# Substitutions in a minibinder against a Kroppenstedtia Hsp20 protein

The target was an Hsp20/alpha crystallin family protein from Kroppenstedtia. Its site comprised a largely hydrophobic helix, the flanking loops and a strand rich in basic residues.

Target sequence: MKKDSFDWSHVQGKVGGILSEKFWKELHQAFPRKGPDVDIYETDREGVIVVEIPGLSSPDDIQITLEPQNLIIQGEIPCGYPVSKERITWGERRFGRFKRRIQLPFHYSPDPIQASYKNGLLEIRLLKEAVGKEVEVHFEEESS

Starting minibinder, 72 residues: SLPEELAKKLESLLKSNGLTAEMKVEPSEEDPDEYIIYVKATDKNGRIVYMELRFDKDDGSPIIVKYYYENQ

Predicted starting complex, target first:
Amino acid sequence: MKKDSFDWSHVQGKVGGILSEKFWKELHQAFPRKGPDVDIYETDREGVIVVEIPGLSSPDDIQITLEPQNLIIQGEIPCGYPVSKERITWGERRFGRFKRRIQLPFHYSPDPIQASYKNGLLEIRLLKEAVGKEVEVHFEEESS
Amino acid sequence: SLPEELAKKLESLLKSNGLTAEMKVEPSEEDPDEYIIYVKATDKNGRIVYMELRFDKDDGSPIIVKYYYENQ
């Protein structure tokens, strides 16, 4: 039995499966994600995760946990207004608790890991690790 | 309650896609801030898929989906 685990935002319909492309599209429409937006890109050497989280004010506002195939980003964006939340009569900005579990499309080395926050963007740079290594197999003669 | 509302919504979605679903909602043992909806969905041909969907307990934000097929 094969088991797959996907971040909500990256689950795509599987061709010819029981869970059709129509189902996945409707699922995403019915249950919109509330966590921060994320882009992932790769160079030859690095995997880079870019997370849009405007409003963080200190490292204590965010926790980053790396698992072998997943990145977990969680924390709380403080509401820094000089009024209680009940007095916000029009609210479109994101603040409060957030959590994302992001499936990484690459394998990475546990060191180095670089994380920086600038201009509302959290950038996590991981050094990619080669998957699989060709192993030379030495055959001995059967009649030997 | 919010978890039951989400499960009802998911059941309706599965049904509209031709799937009969059995569902169970449980708090997550791994994370006290999450609920997990377990799904066993069967299509008209008897093929079965299992799903585990994690949602934030307070606002219902979806977090993760796992799924796997029963081998025939």
């Amino acid at each position: 039995m094969k088991k797959d685990s996907f971040d909500w935002s990256h689950v795509q319909g599987k061709v010819g499966g029981i869970l059709s492309e129509k189902f996945w599209k409707e699922l995403h429409q019915a249950f919109p994600r509330k966590g921060p937006d994320v882009d992932i890109y790769e160079t030859d050497r690095e995997g880079v995760i870019v997370v849009e989280i405007p409003g963080l004010s200190s490292p204590d506002d965010i926790q980053i946990t790396l698992e072998p195939q997943n990145l977990i980003i969680q924390g709380e964006i403080p509401c820094g207004y000089p009024v209680s939340k009940e007095r916000i009569t029009w609210g479109e900005r994101r603040f409060g608790r957030f959590k994302r579990r992001i499936q990484l499309p690459f394998h990475y080395s546990p060191d180095p890991i670089q994380a920086s926050y600038k201009n509302g963007l959290l950038e996590i740079r991981l050094l990619k690790e080669a998957v699989g290594k060709e192993v030379e197999v030495h055959f001995e003669e059967e009649s030997s | 309650s919010l978890p039951e509302e989400l499960a009802k919504k998911l059941e309706s979605l599965l049904k509209s896609n031709g799937l009969t679903a059995e569902m169970k909602v449980e708090p997550s043992e791994e994370d006290p801030d999450e609920y997990i909806i377990y799904v066993k969905a069967t299509d008209k041909n008897g093929r079965i898929v299992y799903m585990e969907l994690r949602f934030d307990k307070d606002d219902g934000s979806p977090i993760i989906v796992k799924y796997y097929y029963e081998n025939q």

All structures and changes in binding came from a computational model judging predicted interfaces, and none was measured. Each mutant was built on and compared with the baseline, the best design up to that point. Substituted positions always belong to the binder.

## L to Y at position 10, S to I at 16, R to F at 47

In helix 1, L10 touched target F31 and S16 grazed target K22 and E26, while R47 in strand 3 lay against target I18. The calculation strongly disfavored the mutant. No reliable pose emerged, so the cause remained unclear.

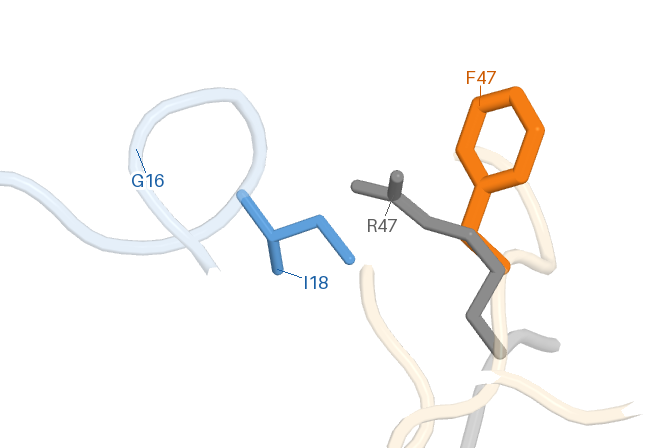
R to F at position 47 near target G16 and I18, with the old side chain gray, the new one orange and target residues blue. These views use one predicted model apiece and draw its polar contacts as dashes; some don't hold up in repeat predictions, and the text doesn't count them.

## E to R at position 34, L to V at 53, D to Y at 56, V to Y at 65

In the binder's strands, E34 and D56 formed salt bridges with target K99 and R97, L53 touched target W8, and V65 met target F6, W8, V11 and W24. By the model, this mutant was less likely to bind. Its placement was uncertain, but losing two acids opposite a basic strand may have contributed.

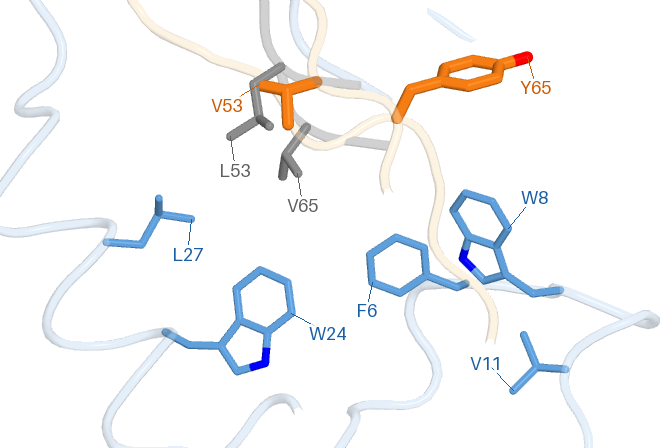
V to Y at position 65 and L to V at 53, with target F6, W8, V11, W24 and L27.

## N to H at position 17, E to P at 29, D to M at 56, Y to E at 69

Helical N17 hydrogen-bonded to target K22 and E26, D56 paired with target R97, and Y69 in strand 4 touched target I18. Loop residue E29 had no lasting contact. The substitutions were predicted to stabilize the complex and became the baseline.

H17 kept the bond to target E26, M56 lay along target R97, F98 and K99, and E69 hydrogen-bonded to the target backbone at K2 and I18. Broader packing and new hydrogen bonds plausibly outweighed the lost salt bridge, although no substitution was isolated.

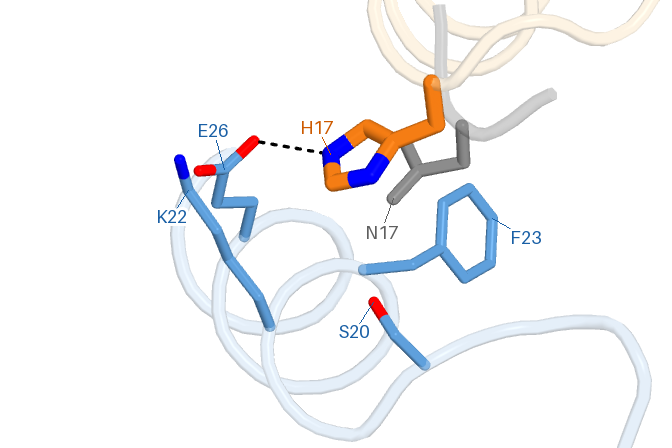
N to H at position 17, with target S20, K22, F23 and E26.

## H to N at position 17, D to E at 33, R to Q at 47, V to M at 65

H17 bonded to target E26, loop residue D33 paired with target R97, R47 touched target I18, and V65 met target F6, W8 and W24. Predicted binding was essentially unchanged, and the baseline stood. The first three replacements kept those partners, while M65 exchanged target W8 for L27, suggesting that they did much the same work.

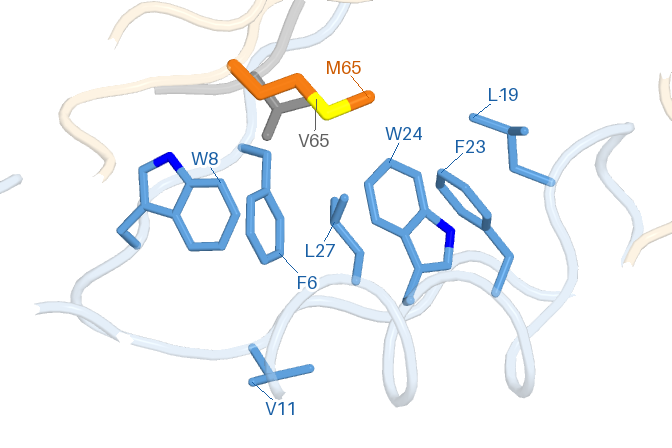
V to M at position 65, with target F6, W8, W24 and L27.

## L to F at position 6, L to I at 19

Helical L6 rested on target F31, and binder L19, in a loop, touched target L19. The calculation had no clear preference, so neither substitution was kept. Binder F6 still met target F31 and I19 grazed its old partner, consistent with tolerated hydrophobic exchanges.

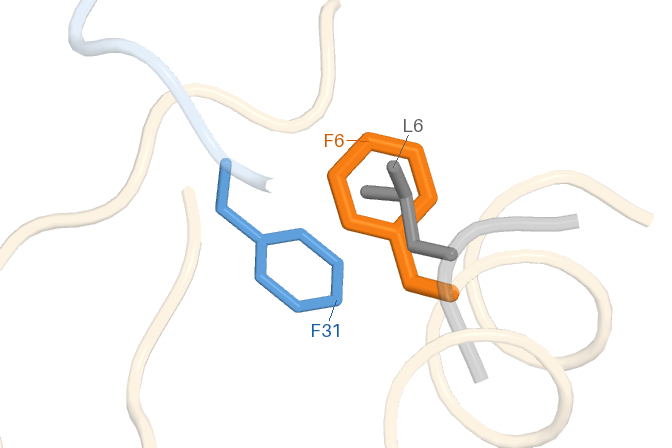
L to F at position 6, with target F31.

## Y to R at position 68, E to R at 70

Y68 in strand 4 contacted target M1 and K3, whereas loop residue E70 had no persistent partner. The model found binding about equally likely, and the baseline remained. R68 retained only target M1 and R70 stayed free, so these side chains probably contributed little.

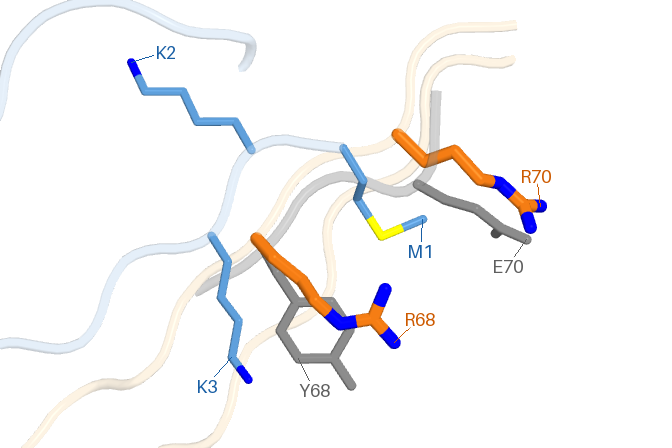
Y to R at position 68 and E to R at 70, with target M1, K2 and K3.

## I to P at position 63, E to Y at 69

Loop residue I63 shared a backbone hydrogen bond with target W8, and E69 engaged target K2, G17 and I18. The pair was predicted to destabilize the complex. The binder shifted, leaving neither new residue in steady contact. Proline lacks an amide hydrogen and tyrosine lacks a carboxylate, so either could have undermined the previous pose.

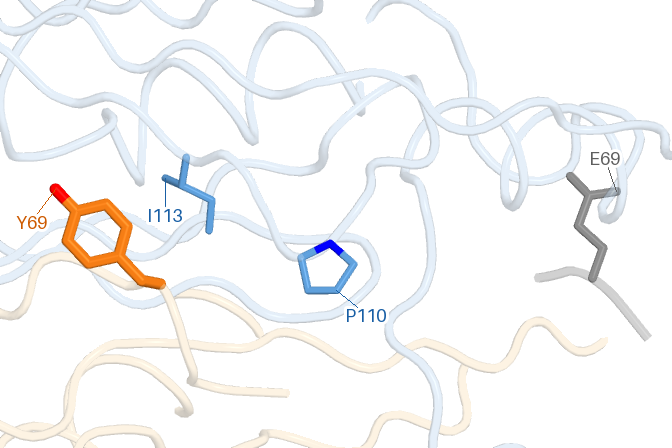
E to Y at position 69, with the old binder overlaid on the new pose and target P110 and I113 drawn.

## L to S at position 6, K to N at 66

L6 lay against target F31, while K66 in strand 4 only brushed target D4 and S5. This mutant was more likely to bind, by the model, and both substitutions were carried forward. S6 scarcely reached target F31, but N66 contacted target K3 and hydrogen-bonded to target S5, and binder E52 gained a salt bridge with target K3. Removing a positive charge near that lysine may have helped.

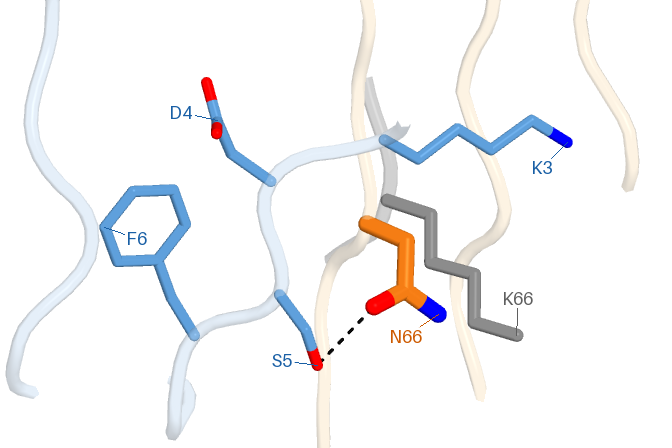
K to N at position 66, with target K3, D4, S5 and F6.

## D to N at position 43, R to K at 47, V to E at 49, P to A at 62

Strand residues D43, R47 and V49 clustered around target I18, and loop residue P62 nestled among target W8, F31, P32 and R33. The calculation disfavored the set. In a shifted pose, K47 and E49 gained hydrogen bonds to the target backbone, but A62 retained only target F31. Lost proline packing or a charge beside hydrophobic target I18 and L19 could have been responsible.

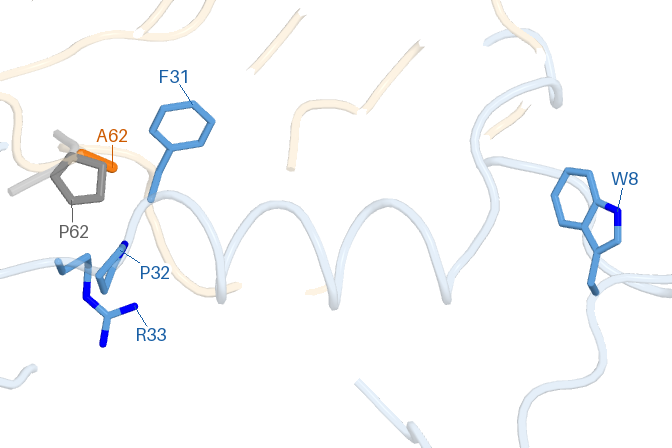
P to A at position 62, with target W8, F31, P32 and R33.

## D to A at position 59, S to D at 61

Loop residues D59 and S61 both hydrogen-bonded to target K34. Replacing them made binding less likely, by the model. The binder moved, with D61 pairing with target R33 and R100 and A59 hardly reaching target K34. Salt bridges from binder D33 and E34 to target R97 and K99 disappeared, perhaps outweighing the gains.

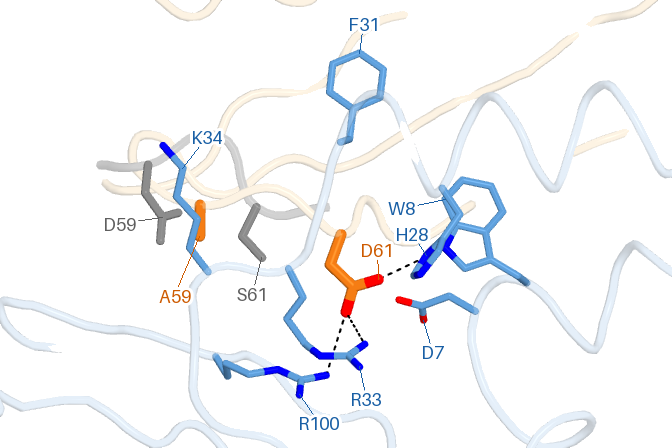
S to D at position 61 and D to A at 59, with the old binder overlaid on the new pose near target F31, R33, K34 and R100.

## P to I at position 62, E to I at 69

P62 contacted target W8 and F31 through R33, while E69 bonded to the backbone of target I18. A less stable complex was predicted. I62 met target L27 and F31, and I69 met target V15 and I18. These hydrophobic contacts apparently did not make up for proline's fit and glutamate's hydrogen bond.

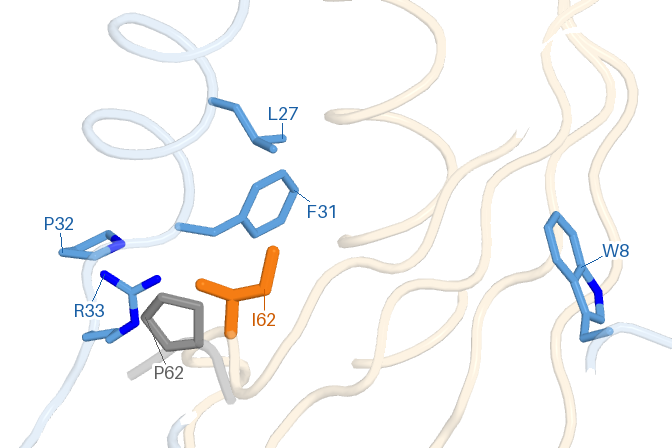
P to I at position 62, with target W8, L27, F31, P32 and R33.

## L to Y at position 13, R to M at 47, Y to Q at 67

Helical L13 sat against target F23, E26 and L27, R47 touched target I18, and Y67 in strand 4 leaned on target F6 and W24. By the model, the mutant was far less likely to bind. It could not be placed reliably, leaving crowding between the helices by tyrosine as only one possibility.

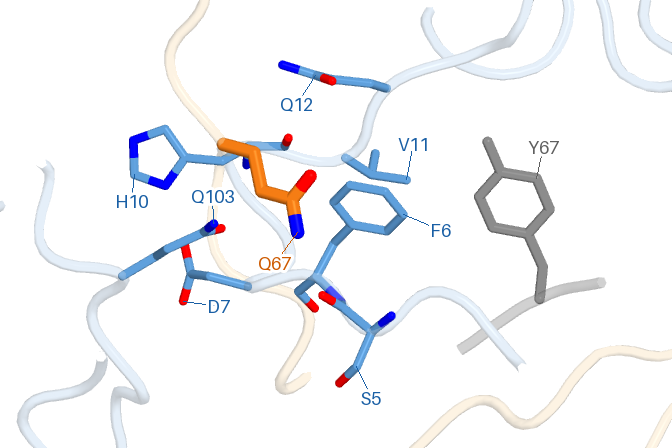
Y to Q at position 67, with the mutant overlaid on the earlier pose near target F6, V11 and Q12.

## L to Y at position 13, L to I at 19, E to R at 52

L13 faced the target helix, binder L19 grazed target I18 and L19, and E52 in strand 3 paired with target K3. These substitutions were predicted to destabilize the complex greatly. Again no dependable pose resulted. Tyrosine at position 13 was the shared suspect, although R52 might also have repelled target K3.

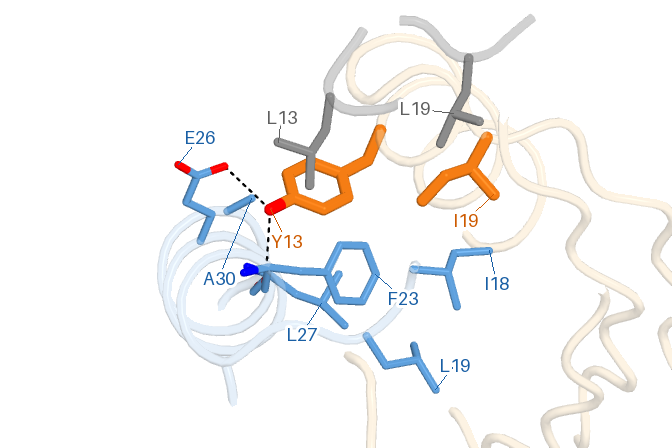
L to Y at position 13 and L to I at 19, with target I18, L19, F23, E26 and L27.

## D to A at position 59, S to D at 61, I to P at 63

D59 and S61 held target K34, while I63 bonded to the backbone of target W8 and touched target K99. The calculation favored this combination, which became the baseline.

In a new pose, A59 formed backbone hydrogen bonds with target R97 and K99, D61 made a salt bridge with target R100, and P63 rested on target F31. The first two substitutions had been disfavored on the same baseline, so adding proline made the difference. Yet that proline had also appeared in a disfavored mutant, alongside tyrosine at position 69. Its benefit therefore seemed to depend on context, perhaps by shaping the altered loop to follow the basic strand.

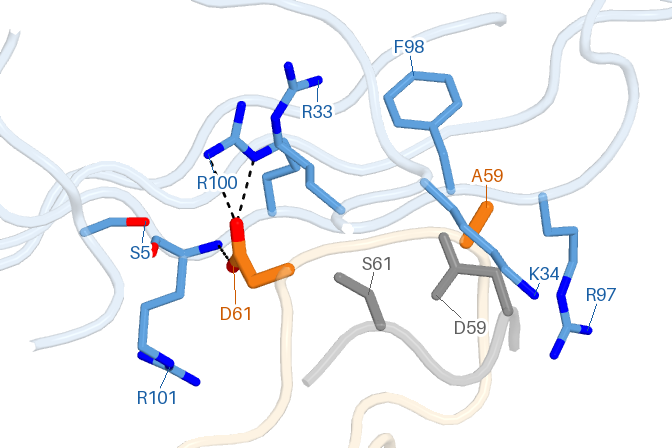
S to D at position 61 and D to A at 59, with the old binder overlaid on the new pose near target K34, R97, F98, R100 and R101.

## D to V at position 58, Y to A at 67

Loop residue D58 paired with target R97 and touched target F98, while Y67 contacted target K14, L19 and W24. The substitutions were predicted to stabilize the complex, and both were retained. V58 extended its packing across target R97, F98 and K99, whereas A67 kept only target W24. Valine may have suited the aromatic ring and the aliphatic stems of the basic residues, but its effect could not be separated from alanine's.

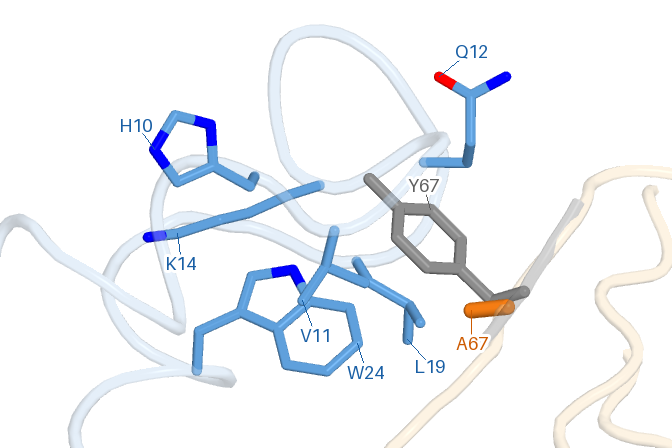
Y to A at position 67, with target K14, L19 and W24.

## L to I at position 14, S to W at 16, V to I at 49, F to V at 55

In helix 1, L14 touched target F23 and S16 grazed target E26. In strand 3, V49 met target I18 and L19, and F55 met target F31. Predicted stability hardly changed, and the baseline was kept. I14 and W16 preserved the old contacts, while I49 added target V15 and V55 lost its partner, so gains and losses may have cancelled.

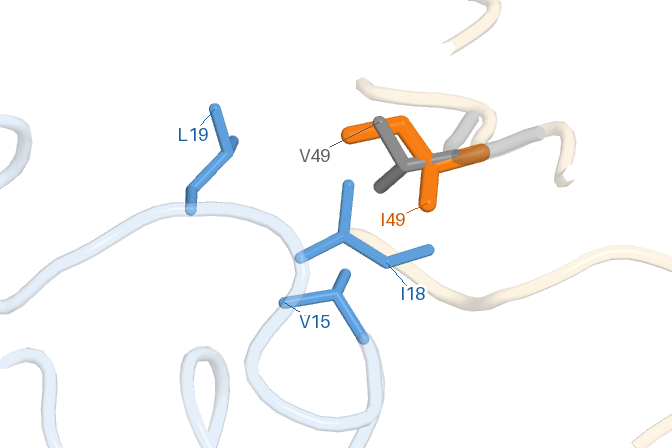
V to I at position 49, with target V15, I18 and L19.

## The resulting design and the target's preferences

The best design was the mutant that introduced V58 and A67: SLPEESAKKLESLLKSHGLTAEMKVEPSPEDPDEYIIYVKATDKNGRIVYMELRFMKVAGDPPIVNAYEENQ

It also carried S6, H17, P29, M56, A59, D61, P63, N66 and E69. By the model, it was far more likely to bind than the starting design, and its interface was confidently predicted.

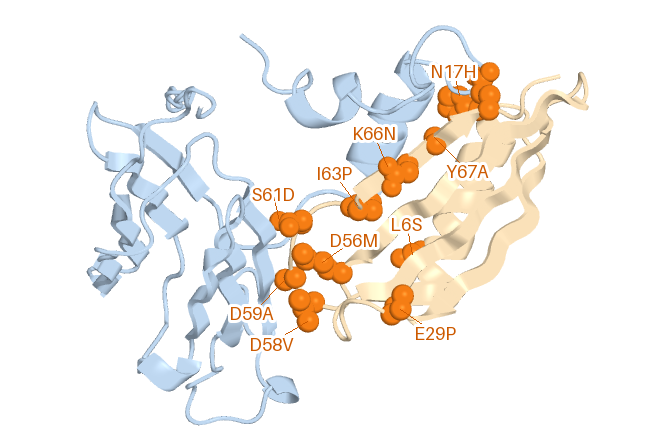
The final complex, with the target pale blue, the binder pale orange and side chains differing from the start as orange spheres.

The predictions favored a hydrophobic face against the target helix and its neighboring loops. Binder L13, L14, M51, L53, V65 and A67 covered target F23, W24 and L27, binder L10, F55 and P63 surrounded target F31, and binder V49 met target I18 and L19. Hydrogen bonds bordered this face, from binder H17 to target E26 and from binder E69 to the backbone of target I18.

Along target R97 to R101, the calculation favored a mixture of packing, backbone bonding and complementary charge. The binder supplied nonpolar residues at positions 56, 58 and 59 and acids at 31, 33 and 61, with A59 and D61 favored only once P63 accompanied them. The predictions argued against tyrosine at position 13, replacing P62 or E69, adding charge at 49, and turning acids into arginines opposite target lysines, although each of these cautions rested on mutants with several substitutions.